A glutamate on one of the target's helices is the landmark of this site: in the starting model, two different loops of the binder meet at it, right beside a patch of hydrophobic side chains. The target is a cysteine peptidase family C39 domain-containing protein from Gammaproteobacteria, possibly just one domain of it, and the binder is a 113-residue nanobody. Every structure and binding effect here is a computer prediction, and none has been measured.

Target sequence: MNKNQLVVQEDEWGCGVACVASLLGITYIDAMDRLQEANLHKIDFANEGLELEPIISVLKKAGMRVSIENNLKLWPIGTIAFLNENDGDYKGSGHYLLRTTEGWMDPWYNVLYQNPQPRQAKFRKLLPRNTSVQAALVPEAG

Starting nanobody: QVQLQESGGGLVQPGGSLRLSCAASGTNIQYFSTGWYRQAPGKERELVASIGFQGRTKYAESVEGRFTISRDNVKNTLYLQMNSLKPEDTAMYYCRDFYHESWGQGTQVTVSS

Modelled complex:
Amino acid sequence: MNKNQLVVQEDEWGCGVACVASLLGITYIDAMDRLQEANLHKIDFANEGLELEPIISVLKKAGMRVSIENNLKLWPIGTIAFLNENDGDYKGSGHYLLRTTEGWMDPWYNVLYQNPQPRQAKFRKLLPRNTSVQAALVPEAG
Amino acid sequence: QVQLQESGGGLVQPGGSLRLSCAASGTNIQYFSTGWYRQAPGKERELVASIGFQGRTKYAESVEGRFTISRDNVKNTLYLQMNSLKPEDTAMYYCRDFYHESWGQGTQVTVSS
Repeated sequence: MNKNQLVVQEDEWGCGVACVASLLGITYIDAMDRLQEANLHKIDFANEGLELEPIISVLKKAGMRVSIENNLKLWPIGTIAFLNENDGDYKGSGHYLLRTTEGWMDPWYNVLYQNPQPRQAKFRKLLPRNTSVQAALVPEAG
Repeated sequence: QVQLQESGGGLVQPGGSLRLSCAASGTNIQYFSTGWYRQAPGKERELVASIGFQGRTKYAESVEGRFTISRDNVKNTLYLQMNSLKPEDTAMYYCRDFYHESWGQGTQVTVSS
């Protein structure tokens, strides 16, 4: 089984970057560089959010093909899920988490704590309450 | 195969409005960035408007405030509402699925007295 590391997001919008870094076993900065190179339409990630297509492209170049799902009963290891919050706790941008053997790697676990800085990453056993999966990138067999 | 079919173009007077539609199949527009480009004769295609997975929109400076991009995820259809049209908006308008890098066939918009 591939053991993924906790990766703290280094930017307020950087949860997806951290998920890619953890999944591929690379640094946050390396993941960011790859995502920017895959950003063919020059989306401003800080203002517009990290989209699925740069993530899919980076994973494909790393030899990982994914499908998009939003209503599986069980999420395979290696799934990057984008969550909507029913209550809007993720500042309106949603939040990316990675499914690992240790649980869901959350790049900013303490975002809702009284003291959310410095940012902390943790593995969750379950997805956060009052959320739904808007989309998830699920590894394809093969 | 991804197929994109534009419609809704035509001839309109300056100040008028048109609504373009792009019906998509073979792709799911709710998951990917999609957008409208336009191409006037002798010029390169330029991005007019895009809408991302998270719903954020982006507009060319020349159309901001006049055009509105939107989508209907049930019908898998992208729209461009064009108001206050000007002669310089005359062009062939194309929709695009950015993930599959696919183009439609285009719909002509002509703004003339």

Numbering runs sequentially along each chain, without an antibody scheme. The glutamate is target E53, and the patch includes target L52 and I56 on the helix, plus I68, F82 and A135 on strands. Mutations are always in the nanobody. Each mutant is built from and compared with the reference, meaning the best design so far, initially the starting sequence.

Y31E changes a CDR1 tyrosine that lies against target L52, I68 and A135 and hydrogen bonds to target N70. It is predicted to destabilize the complex severely. The mutant has no reliable placement, so its contacts are unknown, but trading an aromatic ring for a charge among hydrophobic residues is likely to be costly.

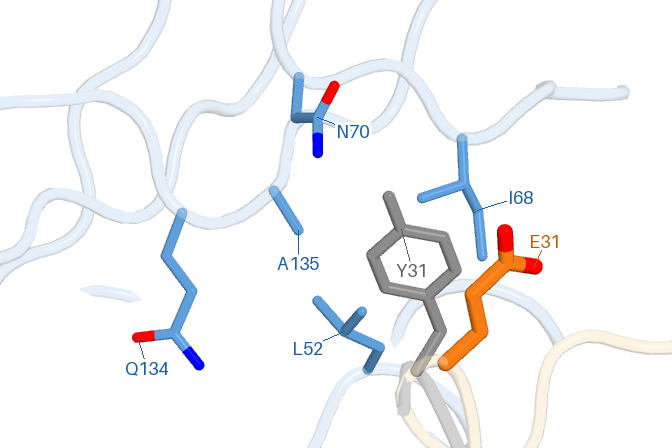
Y31E overlaid on the reference pose near target L52, I68, N70 and A135, with the old side chain gray, the new one orange and target residues blue. In every panel, a dashed line is a polar contact in that particular model; only those that persist from model to model count as bonds in the text.

S33T alters the CDR1 serine that hydrogen bonds to target E53 through both backbone and side chain. The mutant ranks about level with the reference and is not kept. Threonine preserves both bonds, and binder Q54 picks up a backbone hydrogen bond to target E51. The hydroxyl apparently does the same job with a methyl group beside it.

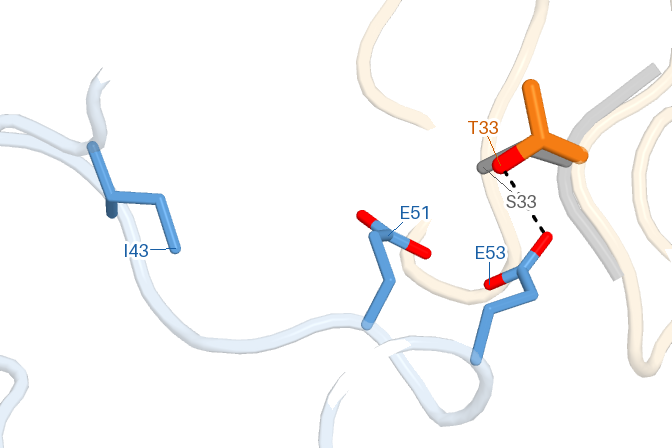
S33T with target I43, E51 and E53.

In CDR2, R56N replaces an arginine that rests on target E48 and hydrogen bonds to its backbone. Predicted stability is essentially unchanged, so arginine stays. Asparagine keeps the hydrogen bond but loses the packing, which suggests that neither length nor positive charge matters much here.

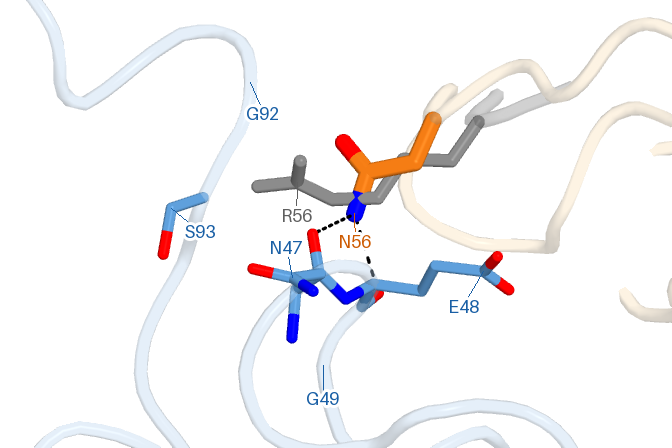
R56N beside target N47, E48 and G49.

F53A and F98V come as a pair. Binder F53, in CDR2, contacts target L52, F82, Q134 and A135 and makes a backbone hydrogen bond to target E51, while F98 in CDR3 only grazes target E53. This mutant ranks lower and cannot be positioned with confidence. Losing the well-packed F53 ring is the likelier cause, though the pair does not separate the two effects.

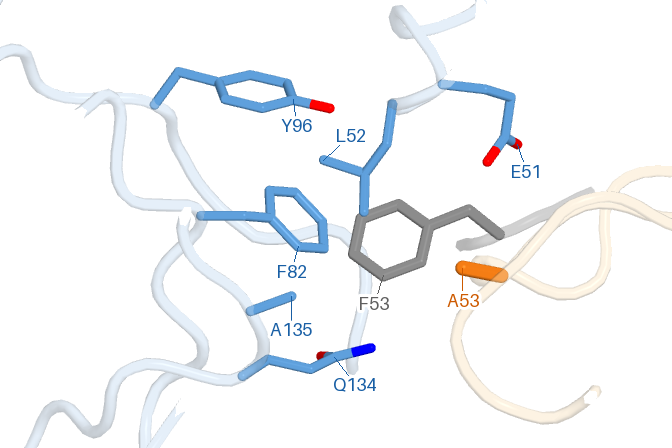
F53A among target E51, L52, F82, Q134 and A135.

Y31S puts a small polar residue in place of the ring that covers target L52, I68 and A135 and bonds to N70. The prediction is a large destabilization, with no dependable binding geometry. Serine is neutral, so charge alone probably does not explain Y31E. Both mutations remove the broad aromatic surface, and serine's hydroxyl is probably too close to the backbone to stand in for tyrosine's.

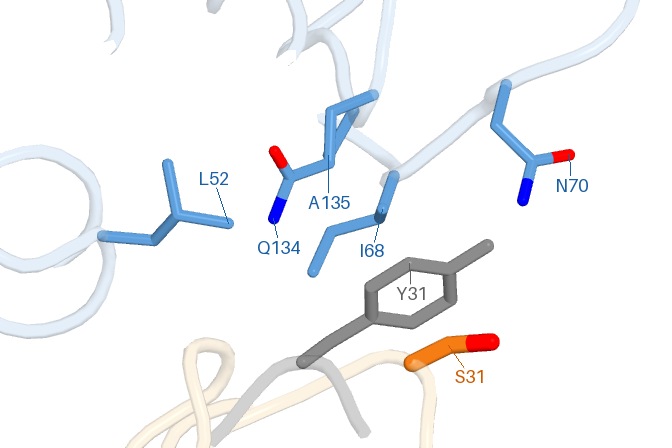
Y31S facing target L52, I68, N70 and A135.

With R56L, the arginine that touches and hydrogen bonds to target E48 becomes purely hydrophobic. The ranking hardly moves, and the reference stands. Leucine keeps the packing and gives up the hydrogen bond, the reverse of asparagine. Since either contact can go, this looks like a tolerant position.

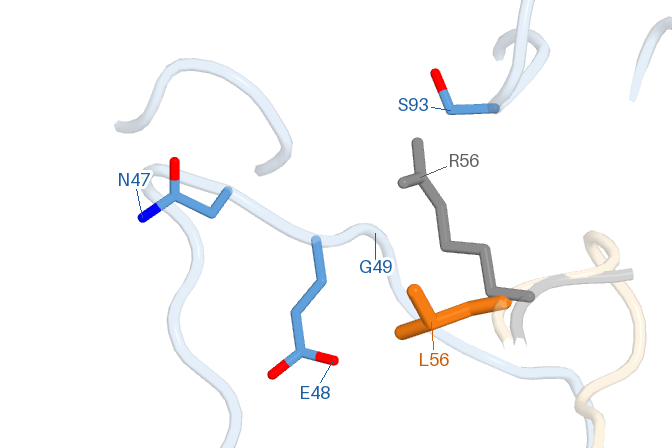
R56L next to target N47, E48 and G49.

Y99R swaps out the CDR3 tyrosine that leans on target E53 and I56. It is predicted to destabilize the complex, and the model settles on no convincing arrangement. An arginine near a glutamate may look attractive on paper, but it is probably a poor substitute for a ring lying against the helix and its isoleucine.

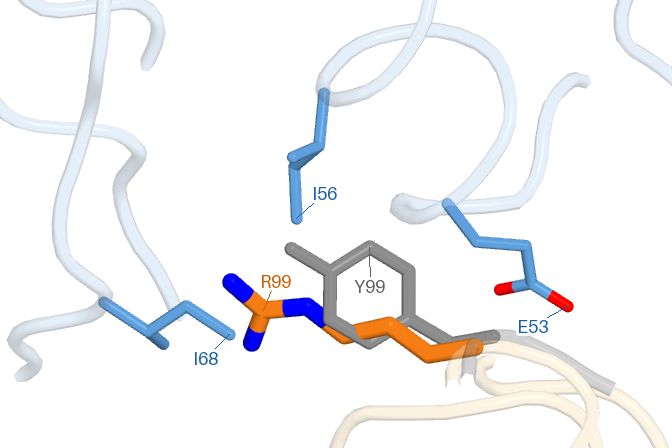
Y99R with target E53, I56 and I68.

Y31L with F53L changes the two rings that share target L52 and A135, the first also reaching I68 and N70, the second F82 and Q134. The double mutant ranks below the reference, and its placement is uncertain. Hydrophobicity alone seems insufficient for at least one of these positions. Leucine is smaller, is not flat and cannot bond to N70, but which mutation costs more is unresolved.

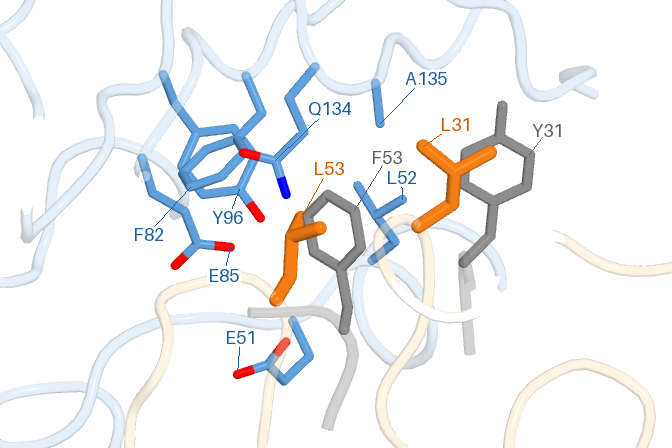
The Y31L and F53L mutant, with target L52, F82, Q134 and A135.

F53R, on its own, puts a long charged side chain where the phenyl ring meets target L52, F82, Q134 and A135. The complex is predicted to be less stable, and no trustworthy pose emerges. This ties a loss to binder position 53 alone, plausibly because that largely nonpolar surface offers little to compensate for burying a charge.

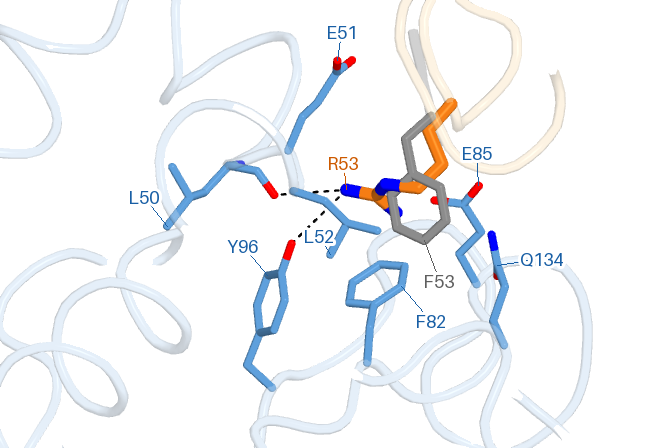
F53R near target E51, L52, F82 and Q134.

S33E exchanges the serine that bonds twice to target E53 for a glutamate. This one ranks lower, without a model firm enough to read contacts from. Serine and threonine can both donate a side-chain hydrogen bond to that carboxylate, whereas a bulkier, negatively charged residue would be expected to repel it.

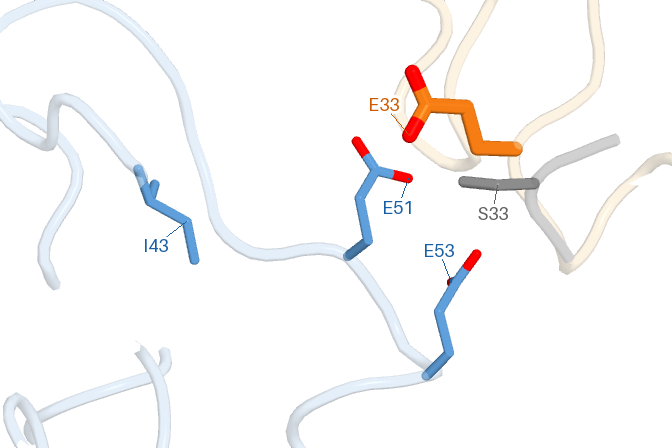
S33E alongside target I43, E51 and E53.

G52T and Y99F arrive together. Binder G52, in CDR2, makes only glancing contact with target E51, and Y99 lies on target E53 and I56. The pair is predicted to stabilize the complex substantially and becomes the new reference. T52 now hydrogen bonds to target E51 and packs against it, while binder Q54 gains packing and a backbone hydrogen bond with the same glutamate. F99 keeps the tyrosine's contacts, so that hydroxyl seems dispensable. Closer engagement of E51 is a plausible explanation, but neither mutation is tested alone.

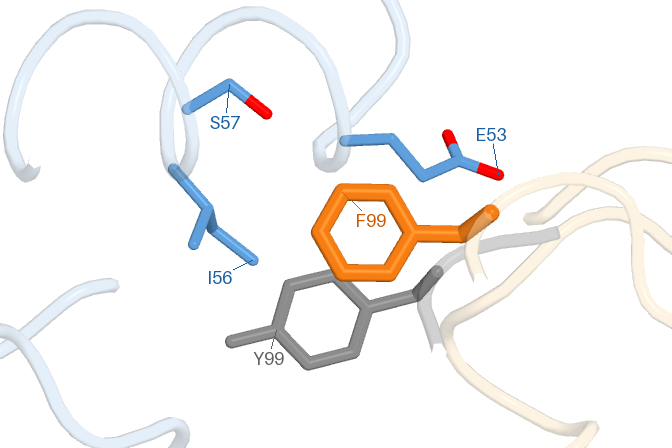
Y99F against target E53, I56 and S57.

F53G with F99L removes the side chain that contacts target L52, F82, Q134 and A135, and shrinks the one on target E53 and I56. The mutant ranks far lower and has no credible docked position. Glycine probably leaves a gap and loosens CDR2, and leucine may cover the helix less well. Their shares of the loss cannot be told apart.

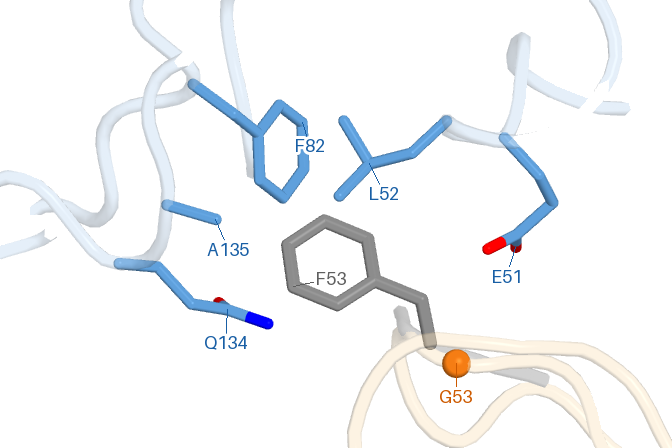
F53G with target E51, L52, F82, Q134 and A135.

Q54L changes a CDR2 glutamine that hydrogen bonds to the backbone of target L50, touches target E51 and F82, and bonds to E51 through its own backbone. A large stabilization is predicted, and this mutant takes over as the reference, with T52 and F99 retained. Leucine loses the bond to L50, keeps the backbone bond to E51 and nestles against target G49, E51, F82 and E85. Nonpolar bulk next to F82 and the glutamates' methylene groups is apparently worth more than the amide's hydrogen bond.

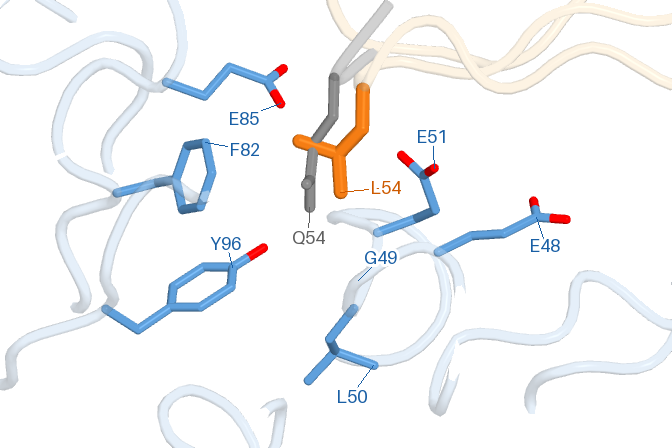
Q54L among target G49, L50, E51, F82 and E85.

L54S shortens that leucine, which sits against target G49, E51, F82 and E85, to a serine. It is predicted to destabilize the complex sharply. Serine keeps the backbone bond and even adds a side-chain hydrogen bond to target E51, but the packing at this position disappears, and binder F32 loses contact with target I56. Both glutamine and serine offer a hydrogen bond that leucine lacks and rank well below it, so filling this space with a hydrophobic group seems to be what counts.

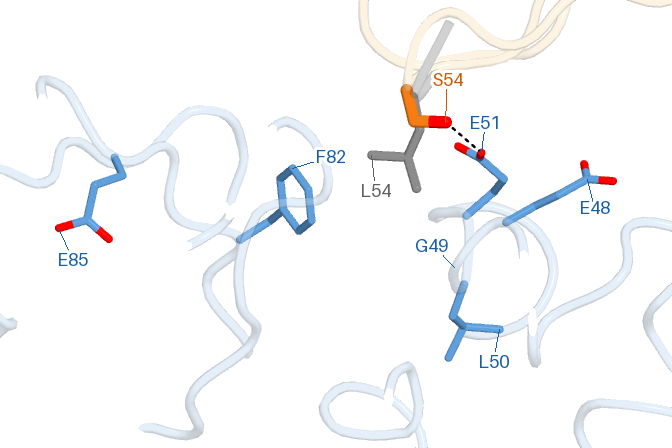
L54S with target G49, E51, F82 and E85.

F99W enlarges the CDR3 ring resting on target E53 and I56. The mutant ranks lower, so phenylalanine stays. Tryptophan keeps both contacts and also reaches target S57, while binder L54 loses touch with target E85. The bigger ring may shift how the nanobody sits, though the contacts do not fully explain the loss.

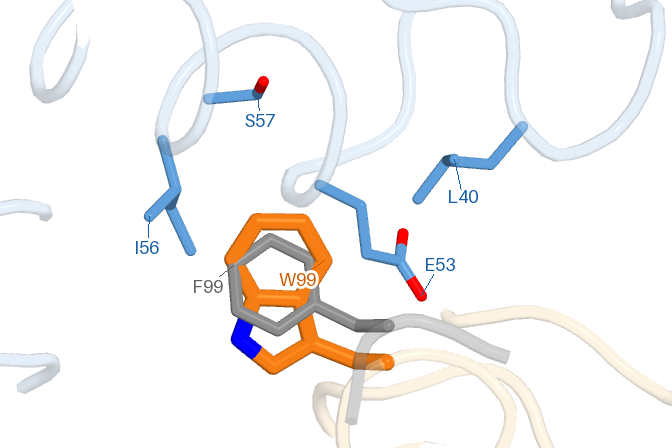
F99W beside target L40, E53, I56 and S57.

The best design overall carries G52T, Q54L and Y99F. It ranks far above the starting nanobody, and its interface is predicted with confidence.

Final nanobody: QVQLQESGGGLVQPGGSLRLSCAASGTNIQYFSTGWYRQAPGKERELVASITFLGRTKYAESVEGRFTISRDNVKNTLYLQMNSLKPEDTAMYYCRDFFHESWGQGTQVTVSS

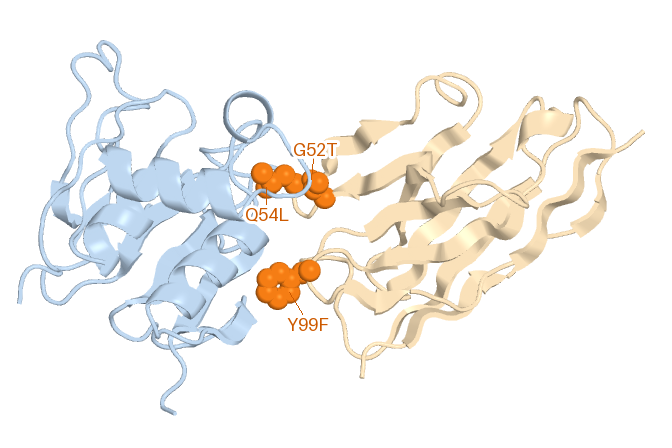
The whole final complex, with the target pale blue, the binder pale orange and the side chains that differ from the start shown as orange spheres.

The predictions favor a binder that covers this target's hydrophobic patch with aromatic rings. Binder Y31 lies over target L52, I68 and A135 while bonding to N70, and binder F53 spans target L52, F82, Q134 and A135. Every mutant that replaces either ring ranks lower. Binder F32, never varied, adds contact with target E53, I56 and I68. At binder position 99, a six-membered ring against target E53 and I56 is preferred, and at 54, a leucine beside target F82.

The target's glutamates appear best served by small hydroxyl side chains and backbone hydrogen bonds. That means serine or threonine at binder position 33 for target E53, and threonine at 52 for target E51, although the evidence for T52 comes only in combination with F99. Binder position 56 accepts arginine, asparagine or leucine in the starting background, but is not retested in the final design, where R56 forms a modelled salt bridge with target E85.

The changes to avoid, by these predictions, are charged or small residues in place of binder Y31 and F53, an acid facing target E53, arginine or tryptophan at binder position 99, and giving up the packing of binder L54 for an extra hydrogen bond.